Single and paired changes in a nanobody designed against a SnoaL-like domain-containing protein

The target is a SnoaL-like domain-containing protein: MRSAYRIVSDHYAASSRGDLAGMLADMDERTEWTEMAGFPLAGTYVGAAAIGAGVFQALQRDWEGFRVEIERLIDGGDSVIAVGRYAATHRRSGKSFEARVAHVWTVEDGRIRRFEQFCDTLLVDRATR

The starting nanobody, numbered sequentially rather than by an antibody scheme, is: QVQLQESGGGLVQPGGSLRLSCAASGFTSSDPFSNWVRQAPGEGREWVSSIFWDTGITYYADSVKGRFTIARDNVKNTLYLLMDSLKSDDTAVYYCARLTVDRGGGGRYTMSWGQGTQVTVSS

A model of the two together, with the target as the first chain:
Amino acid sequence: MRSAYRIVSDHYAASSRGDLAGMLADMDERTEWTEMAGFPLAGTYVGAAAIGAGVFQALQRDWEGFRVEIERLIDGGDSVIAVGRYAATHRRSGKSFEARVAHVWTVEDGRIRRFEQFCDTLLVDRATR
Amino acid sequence: QVQLQESGGGLVQPGGSLRLSCAASGFTSSDPFSNWVRQAPGEGREWVSSIFWDTGITYYADSVKGRFTIARDNVKNTLYLLMDSLKSDDTAVYYCARLTVDRGGGGRYTMSWGQGTQVTVSS
């Protein structure tokens, strides 16, 4: 069974190559994915299908080149904290942003159980205007 | 509770057209994400097309671009898939799937699925 650190690392590797199936591979119908209040997609998405459509495909809809660049992963056993930055260009406004981000992951029985996003939503919001 | 019902499937000759419908009832959010997904015999499920209900922005799998059109009707709360230039490898059960949110439950988003409708393109 892969560690939580490896599971999260594999998720970000899939993300960096645009591999949607790989990004969802360790999720199931119980996974809860929370986008921070103030972020355009704010809310909690339950299940891999809702996460794929409501978060990953929605980001592709609204942003050109939306990416997360991870600066460090902090191994907390069953929890992992990723620190990095977002970067993207908003398709409608044409404006670009870069914002610091932290992600908190919880893994249980080799599956992603919970994800929580924390970021500078002001910079993101300004880019949508 | 969101309930989804597909219709409009059937038998069609290659090069023909069909319009699939998916009627929805129950609660729907102001920003639902709606999908068509298909499953051919002996294959896994394949994403076909998506639309954001509020903005009308659409996405298509490469295999259907230029032939299929996803649309919605806000008044009837109905999702459509207009399929033109059908080929034998479009034969599948087509499902609609709609992202829904329970506003009273703190903004929780889940995917609701229909029962599917059979499309058969005879060669």
């Amino acid at each position: 069974m892969r560690s939580a650190y490896r599971i999260v690392s594999d998720h970000y590797a899939a993300s960096s190559r645009g591999d949607l199936a790989g990004m969802l591979a360790d999720m199931d119908e119980r996974t809860e994915w929370t986008e921070m209040a103030g972020f355009p997609l704010a809310g909690t998405y339950v299940g891999a299908a809702a996460i794929g459509a409501g978060v990953f495909q929605a980001l592709q809809r609204d942003w050109e080149g939306f990416r997360v660049e991870i600066e460090r992963l902090i191994d907390g056993g069953d929890s992992v904290i990723a620190v990095g930055r977002y970067a993207a260009t908003h398709r409608r406004s044409g404006k670009s942003f870069e914002a610091r981000v932290a992600h908190v992951w919880t893994v249980e029985d080799g599956r992603i159980r919970r994800f929580e996003q924390f970021c500078d939503t002001l910079l993101v919001d300004r880019a949508t205007r | 509770q969101v309930q989804l019902q597909e219709s409009g499937g059937g038998l069609v000759q290659p090069g023909g057209s069909l319009r699939l419908s998916c009627a929805a009832s129950g609660f729907t959010s102001s920003d639902p994400f709606s999908n068509w997904v298909r499953q051919a015999p002996g294959e896994g499920r394949e994403w076909v097309s998506s639309i954001f209900w509020d903005t009308g922005i659409t996405y298509y799998a490469d295999s259907v671009k230029g032939r299929f059109t996803i649309a919605r009707d806000n008044v009837k709360n109905t999702l459509y898939l207009l399929m033109d230039s059908l080929k034998s490898d479009d034969t599948a059960v087509y499902y609609c799937a709609r992202l829904t949110v329970d506003r009273g439950g703190g903004g929780r988003y889940t995917m609701s699925w229909g029962q599917g409708t059979q499309v058969t393109v005879s060669s």

All structures and effects on binding described here are computed predictions, not laboratory measurements.

Trial 1. The change P32L, in CDR1, lowers predicted affinity relative to the starting nanobody, which remains the working design. Binder P32 has no consistent contact with the target, yet the leucine variant cannot be placed on it reliably. No lost contact explains this, although the rigid proline ring may help to hold CDR1 in shape.

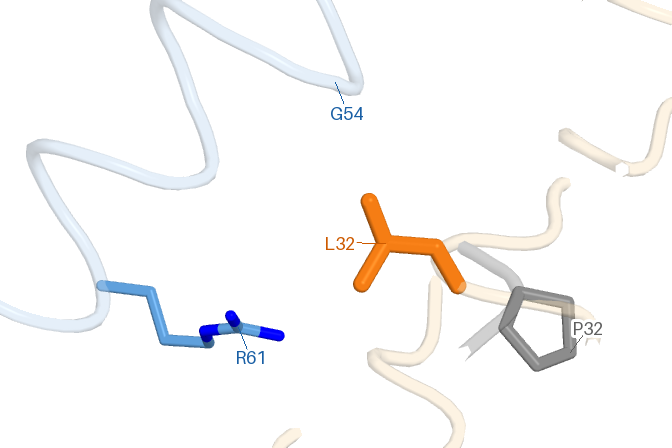
P32L is shown near target G54 and R61, with the old side chain in gray, the new one in orange and target residues in blue. Here and below, any dashes link polar atoms that lie close in one sampled model; the text goes by what most predictions agree on, which may be fewer bonds.

Trial 2. With R108Q in CDR3, the modelled interaction gets weaker. Binder R108 forms a salt bridge with target E32, whereas the variant has no dependable binding arrangement. Glutamine can donate hydrogen bonds but is uncharged, so the result suggests that a positive charge opposite this glutamate helps to anchor the loop.

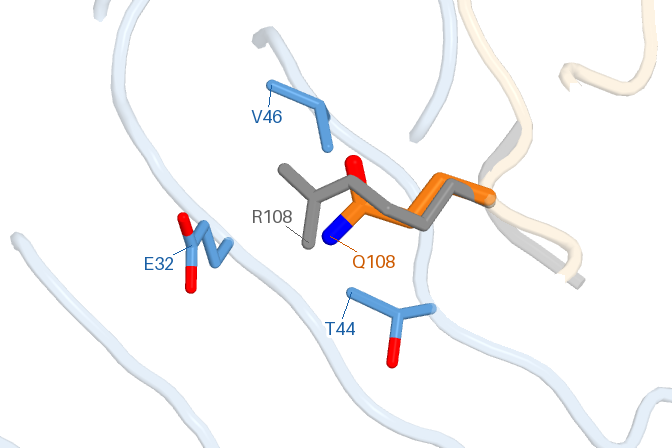
R108Q is shown with target E32, T44 and V46.

Trial 3. L99F and M111A are made together in CDR3, and the variant underperforms in silico. In the working design, L99 rests against target A50 and M111 against target A49, adjacent helical residues with small nonpolar side chains. The new complex is too uncertain to assign contacts. One change adds bulk and the other removes it, and this trial cannot separate their effects.

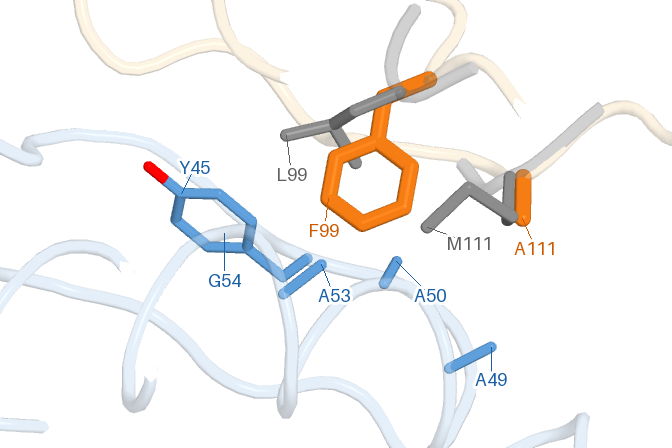
The L99F and M111A variant is laid onto the working design's pose, beside target Y45, A49, A50, A53 and G54.

Trial 4. Y109W, in CDR3, is predicted to bind worse. Binder Y109 lies against target G43 and Y45, and its backbone hydrogen bonds to that of target T44 and V46, tying CDR3 to a strand. With tryptophan, no trustworthy placement emerges. Its backbone could form the same bonds, so the larger ring system is the likelier difficulty.

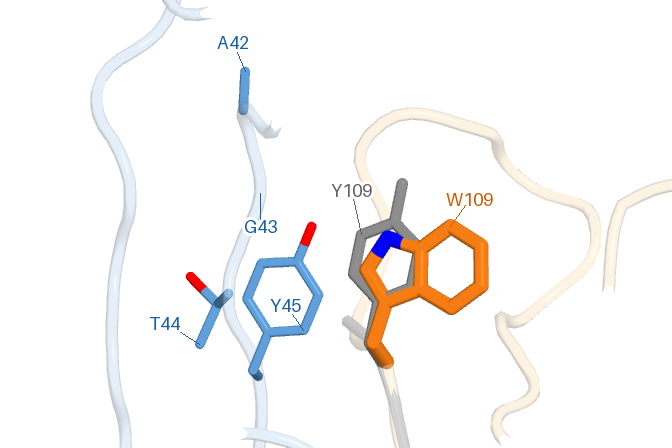
Y109W is shown alongside target A42, G43, T44 and Y45.

Trial 5. Y59H, in CDR2, leaves predicted affinity about the same and is not kept. Binder Y59 only grazes target Q57, Q60 and R61, and the smaller histidine grazes Q57 alone. Such marginal contacts probably contribute little in this design, which would explain why either ring serves.

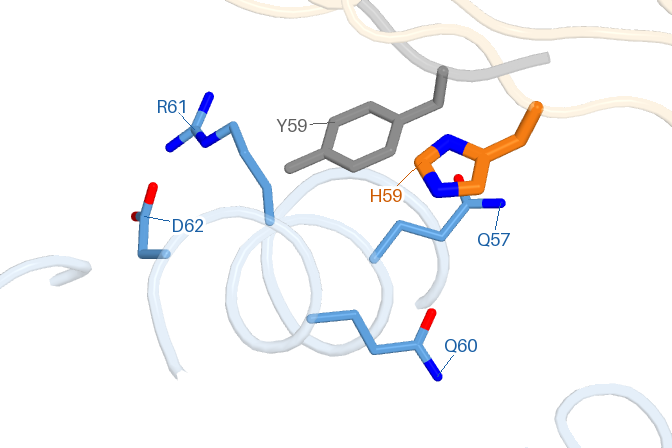
Y59H is shown near target Q57, Q60, R61 and D62.

Trial 6. When M111A is made alone in CDR3, predicted affinity decreases. The long, flexible methionine reaches target A49, while the alanine variant has no well-defined position on the target. A methyl group is probably too short to preserve that nonpolar contact. This half of the pair in trial 3 is therefore unfavorable by itself.

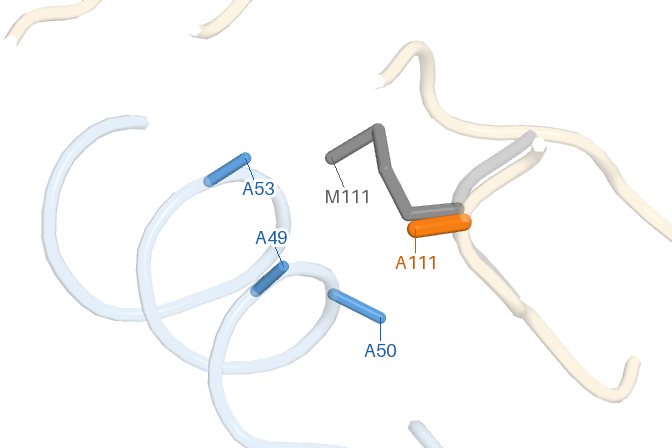
M111A is shown with target A49, A50 and A53.

Trial 7. Combining L99F with M111P in CDR3 makes the modelled interaction weaker. The original residues cover target A50 and A49, respectively, and the variant's contacts cannot be read with confidence. Like alanine, proline lacks the reach of methionine, and it also restricts the backbone. Either property could matter, but the accompanying phenylalanine prevents a separate judgment.

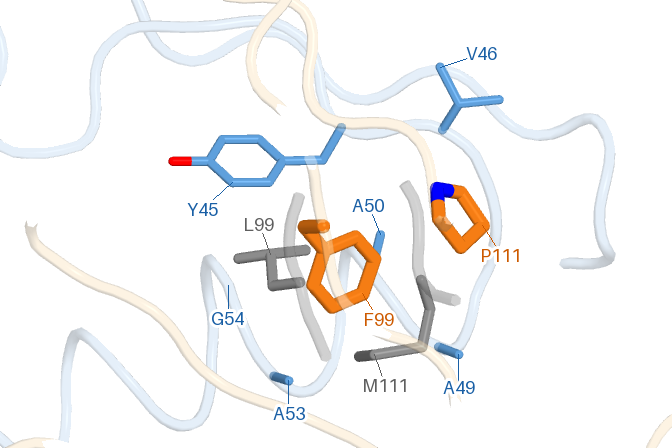
L99F and M111P are shown with target Y45, V46, A49, A50, A53 and G54.

Trial 8. F52L in CDR2 is paired with R108S in CDR3, and predicted affinity falls. Beforehand, binder F52 presses against target A58 and R61, and binder R108 pairs with target E32. Afterwards, the nanobody has no reliable placement. Serine removes the charge, as glutamine does in trial 2, and leucine gives up a flat aromatic face, but the share due to each is unknown.

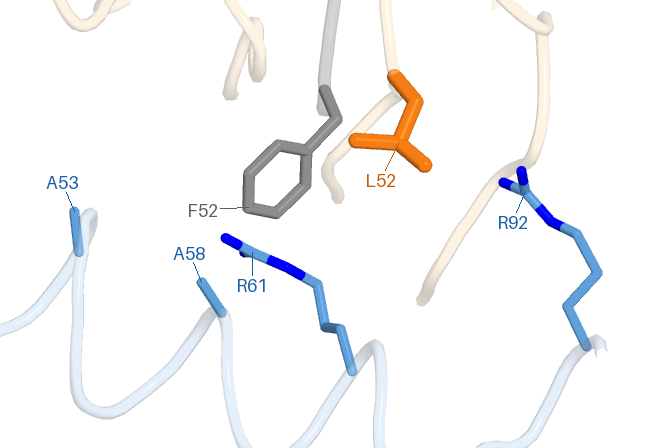
F52L is shown with target A53, A58, R61 and R92.

Trial 9. With G105S in CDR3, the modelled interaction is essentially unchanged. Neither glycine nor serine makes a lasting contact with the target. The loop appears to accept a small polar side chain here without benefiting from it, and the working design keeps G105.

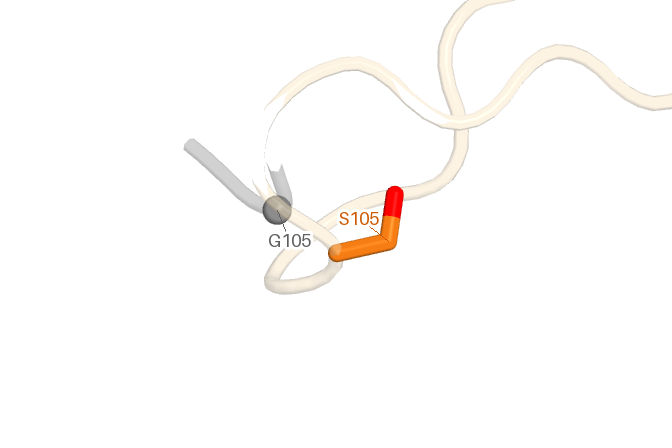
G105S is shown with no target residue close enough to be drawn.

Trial 10. L99F, made alone in CDR3, underperforms in silico. Leucine sits against target A50, whereas the phenylalanine variant yields no convincing complex. Both side chains are hydrophobic, which points to shape or size: a broad, rigid ring may not fit where the branched leucine meets the helix. Each change in trial 3 is thus unfavorable on its own.

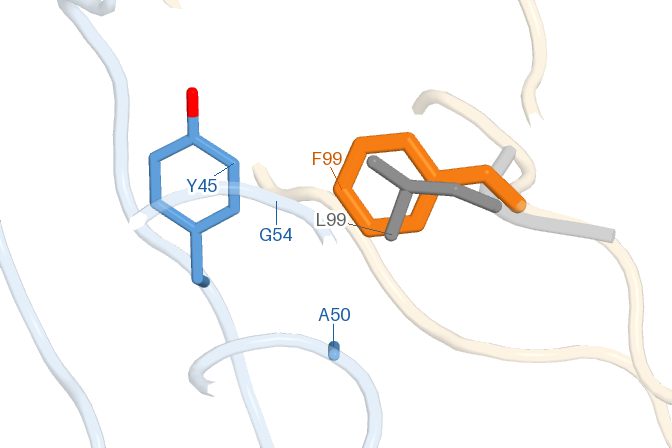
L99F is shown with target Y45, A50 and G54.

Trial 11. After I57A in CDR2, predicted affinity holds roughly level. Binder I57 contacts target R61, and alanine maintains that contact despite its smaller size. The extra carbons of isoleucine therefore seem to add little, but removing them brings no clear advantage, and the change is not carried forward.

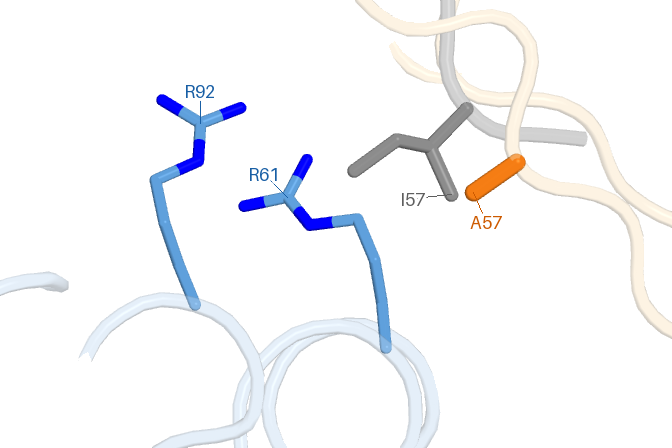
I57A is shown near target R61 and R92.

Trial 12. F33V, in CDR1, is predicted to bind better and enters the working design. Binder F33 touches target A53 and Q57, while valine keeps only the A53 contact. In the resulting design, binder F52 also reaches target Q57, and binder Y59 lies more fully against target Q57 and Q60. One interpretation is that the compact valine still covers the alanine while allowing CDR2 to settle against the helix.

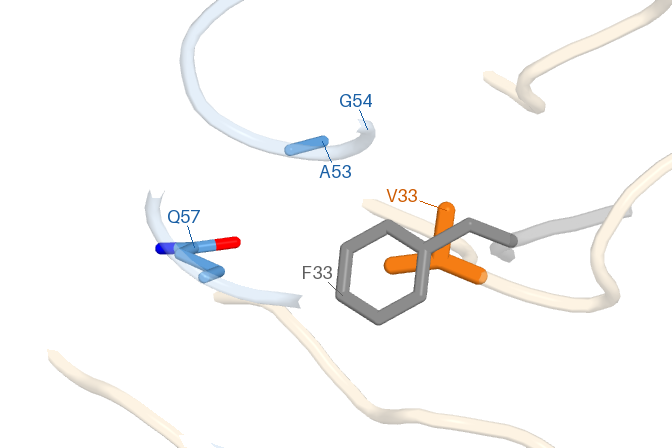
F33V is shown with target A53, G54 and Q57.

Trial 13. L99F is made in CDR3 of the design that now carries V33, and predicted affinity falls steeply. Binder L99 still contacts target A50, and phenylalanine again leaves the binding arrangement uncertain. Reducing bulk at binder position 33 apparently does not make room for a ring at position 99, so leucine stays.

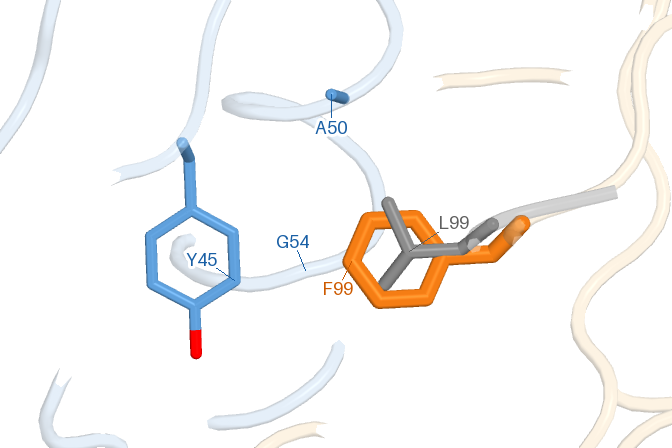
L99F is shown beside target Y45, A50 and G54.

Trial 14. With F52K and Y59T together in CDR2, the modelled interaction gets much weaker. In the working design, F52 lies against target Q57, A58 and R61, and Y59 against target Q57 and Q60. The variant cannot be positioned with any assurance. It removes both aromatic rings from this helical surface and may put a positive lysine near target R61. Lost packing and charge repulsion are both plausible, but neither change is tested alone.

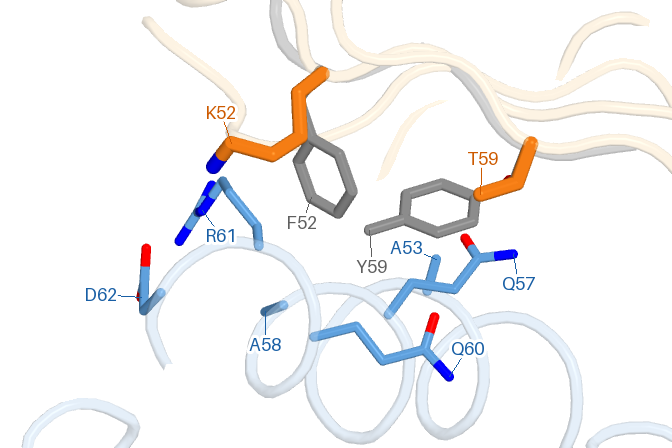
The F52K and Y59T variant is laid onto the working design's pose, beside target A53, Q57, A58, Q60, R61 and D62.

Trial 15. T55D in CDR2 is paired with G107N in CDR3, and predicted affinity rises sharply, so both join the working design. Binder T55 only brushes target R61, but D55 forms a salt bridge with it, and the unchanged binder D54 gains one as well. Binder N107 keeps the backbone hydrogen bond that glycine makes to target T44. Surrounding the arginine with negative charge is the most apparent explanation, although a contribution from asparagine, perhaps through loop shape, cannot be excluded.

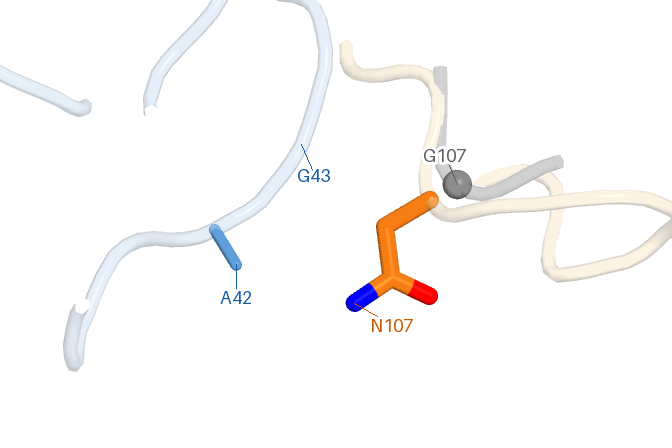
G107N is shown near target A42 and G43.

Trial 16. T110R, in CDR3, performs about as well in silico as the working design and is not retained. Threonine and arginine both rest against target V46, while binder R108 shifts its packing from target V46 to T44. The position seems tolerant of a longer side chain, but the added charge finds no new salt bridge.

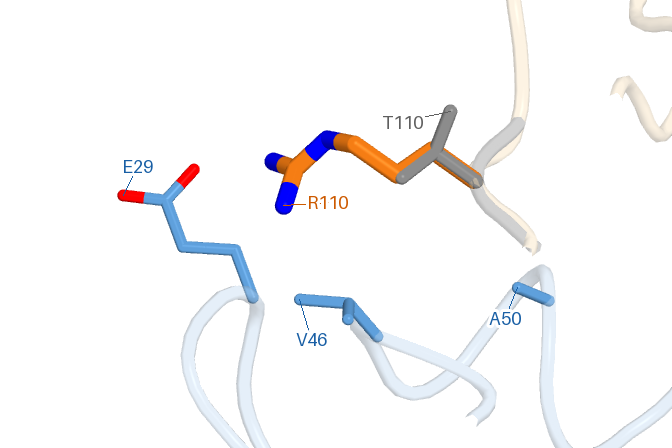
T110R is shown with target E29, V46 and A50.

Trial 17. With D31T in CDR1, predicted affinity increases, and the change is kept. Neither aspartate nor threonine contacts the target consistently, so the contacts do not explain the gain. An indirect effect on loop conformation or overall charge is possible.

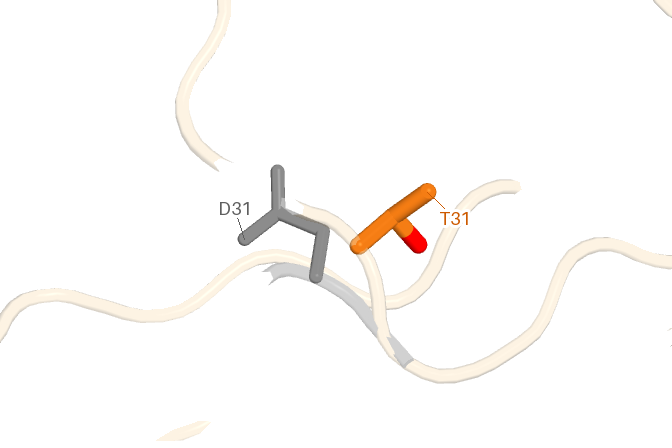
D31T is shown with no target residue near enough to be drawn.

The best design overall carries D31T, F33V, T55D and G107N. It is predicted to bind far better than the starting nanobody, and its interface is modelled with confidence. Its sequence is: QVQLQESGGGLVQPGGSLRLSCAASGFTSSTPVSNWVRQAPGEGREWVSSIFWDDGITYYADSVKGRFTIARDNVKNTLYLLMDSLKSDDTAVYYCARLTVDRGGGNRYTMSWGQGTQVTVSS

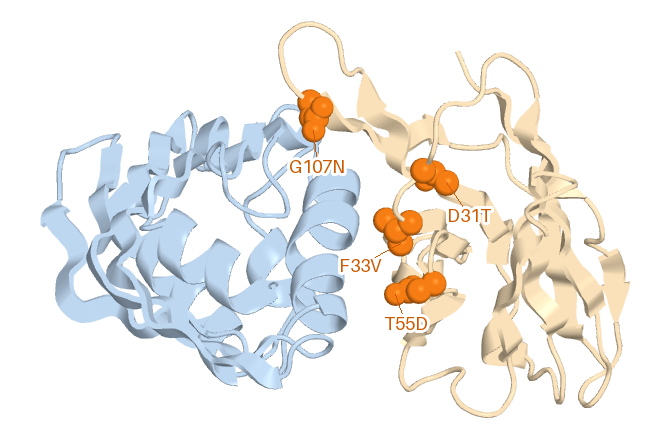
The whole final complex is shown with the target in pale blue, the binder in pale orange and the side chains that differ from the start as orange spheres.

Taken together, the predictions favor a binder that engages both the target strand around T44 to V46 and the helical surface from A49 to R61. Along the strand, binder positions 107 and 109 supply backbone hydrogen bonds, with tyrosine preferred to tryptophan at 109. A positive side chain at binder position 108 is favored opposite target E32, while position 110 accepts threonine or arginine against target V46.

Over the target's helical alanines, the predictions favor nonpolar, nonaromatic side chains of suitable reach: binder M111 on A49, L99 on A50 and V33 on A53. Framework W113 also covers target A49. Farther along, binder F52 and Y59 present aromatic faces to the region from target Q57 to R61, and target Q57 also meets framework W47 and hydrogen bonds with binder S50. Acidic residues at binder positions 54 and 55 complement target R61, although the predicted gain from D55 is seen only together with N107. Away from the direct contacts, proline is preferred to leucine at binder position 32, and threonine to aspartate at 31.

The binder changes that the predictions disfavor are an aromatic ring at 33 or 99, a larger ring at 109, a short side chain at 111, loss of the charge at 108, and joint replacement of the rings at 52 and 59 with lysine and threonine.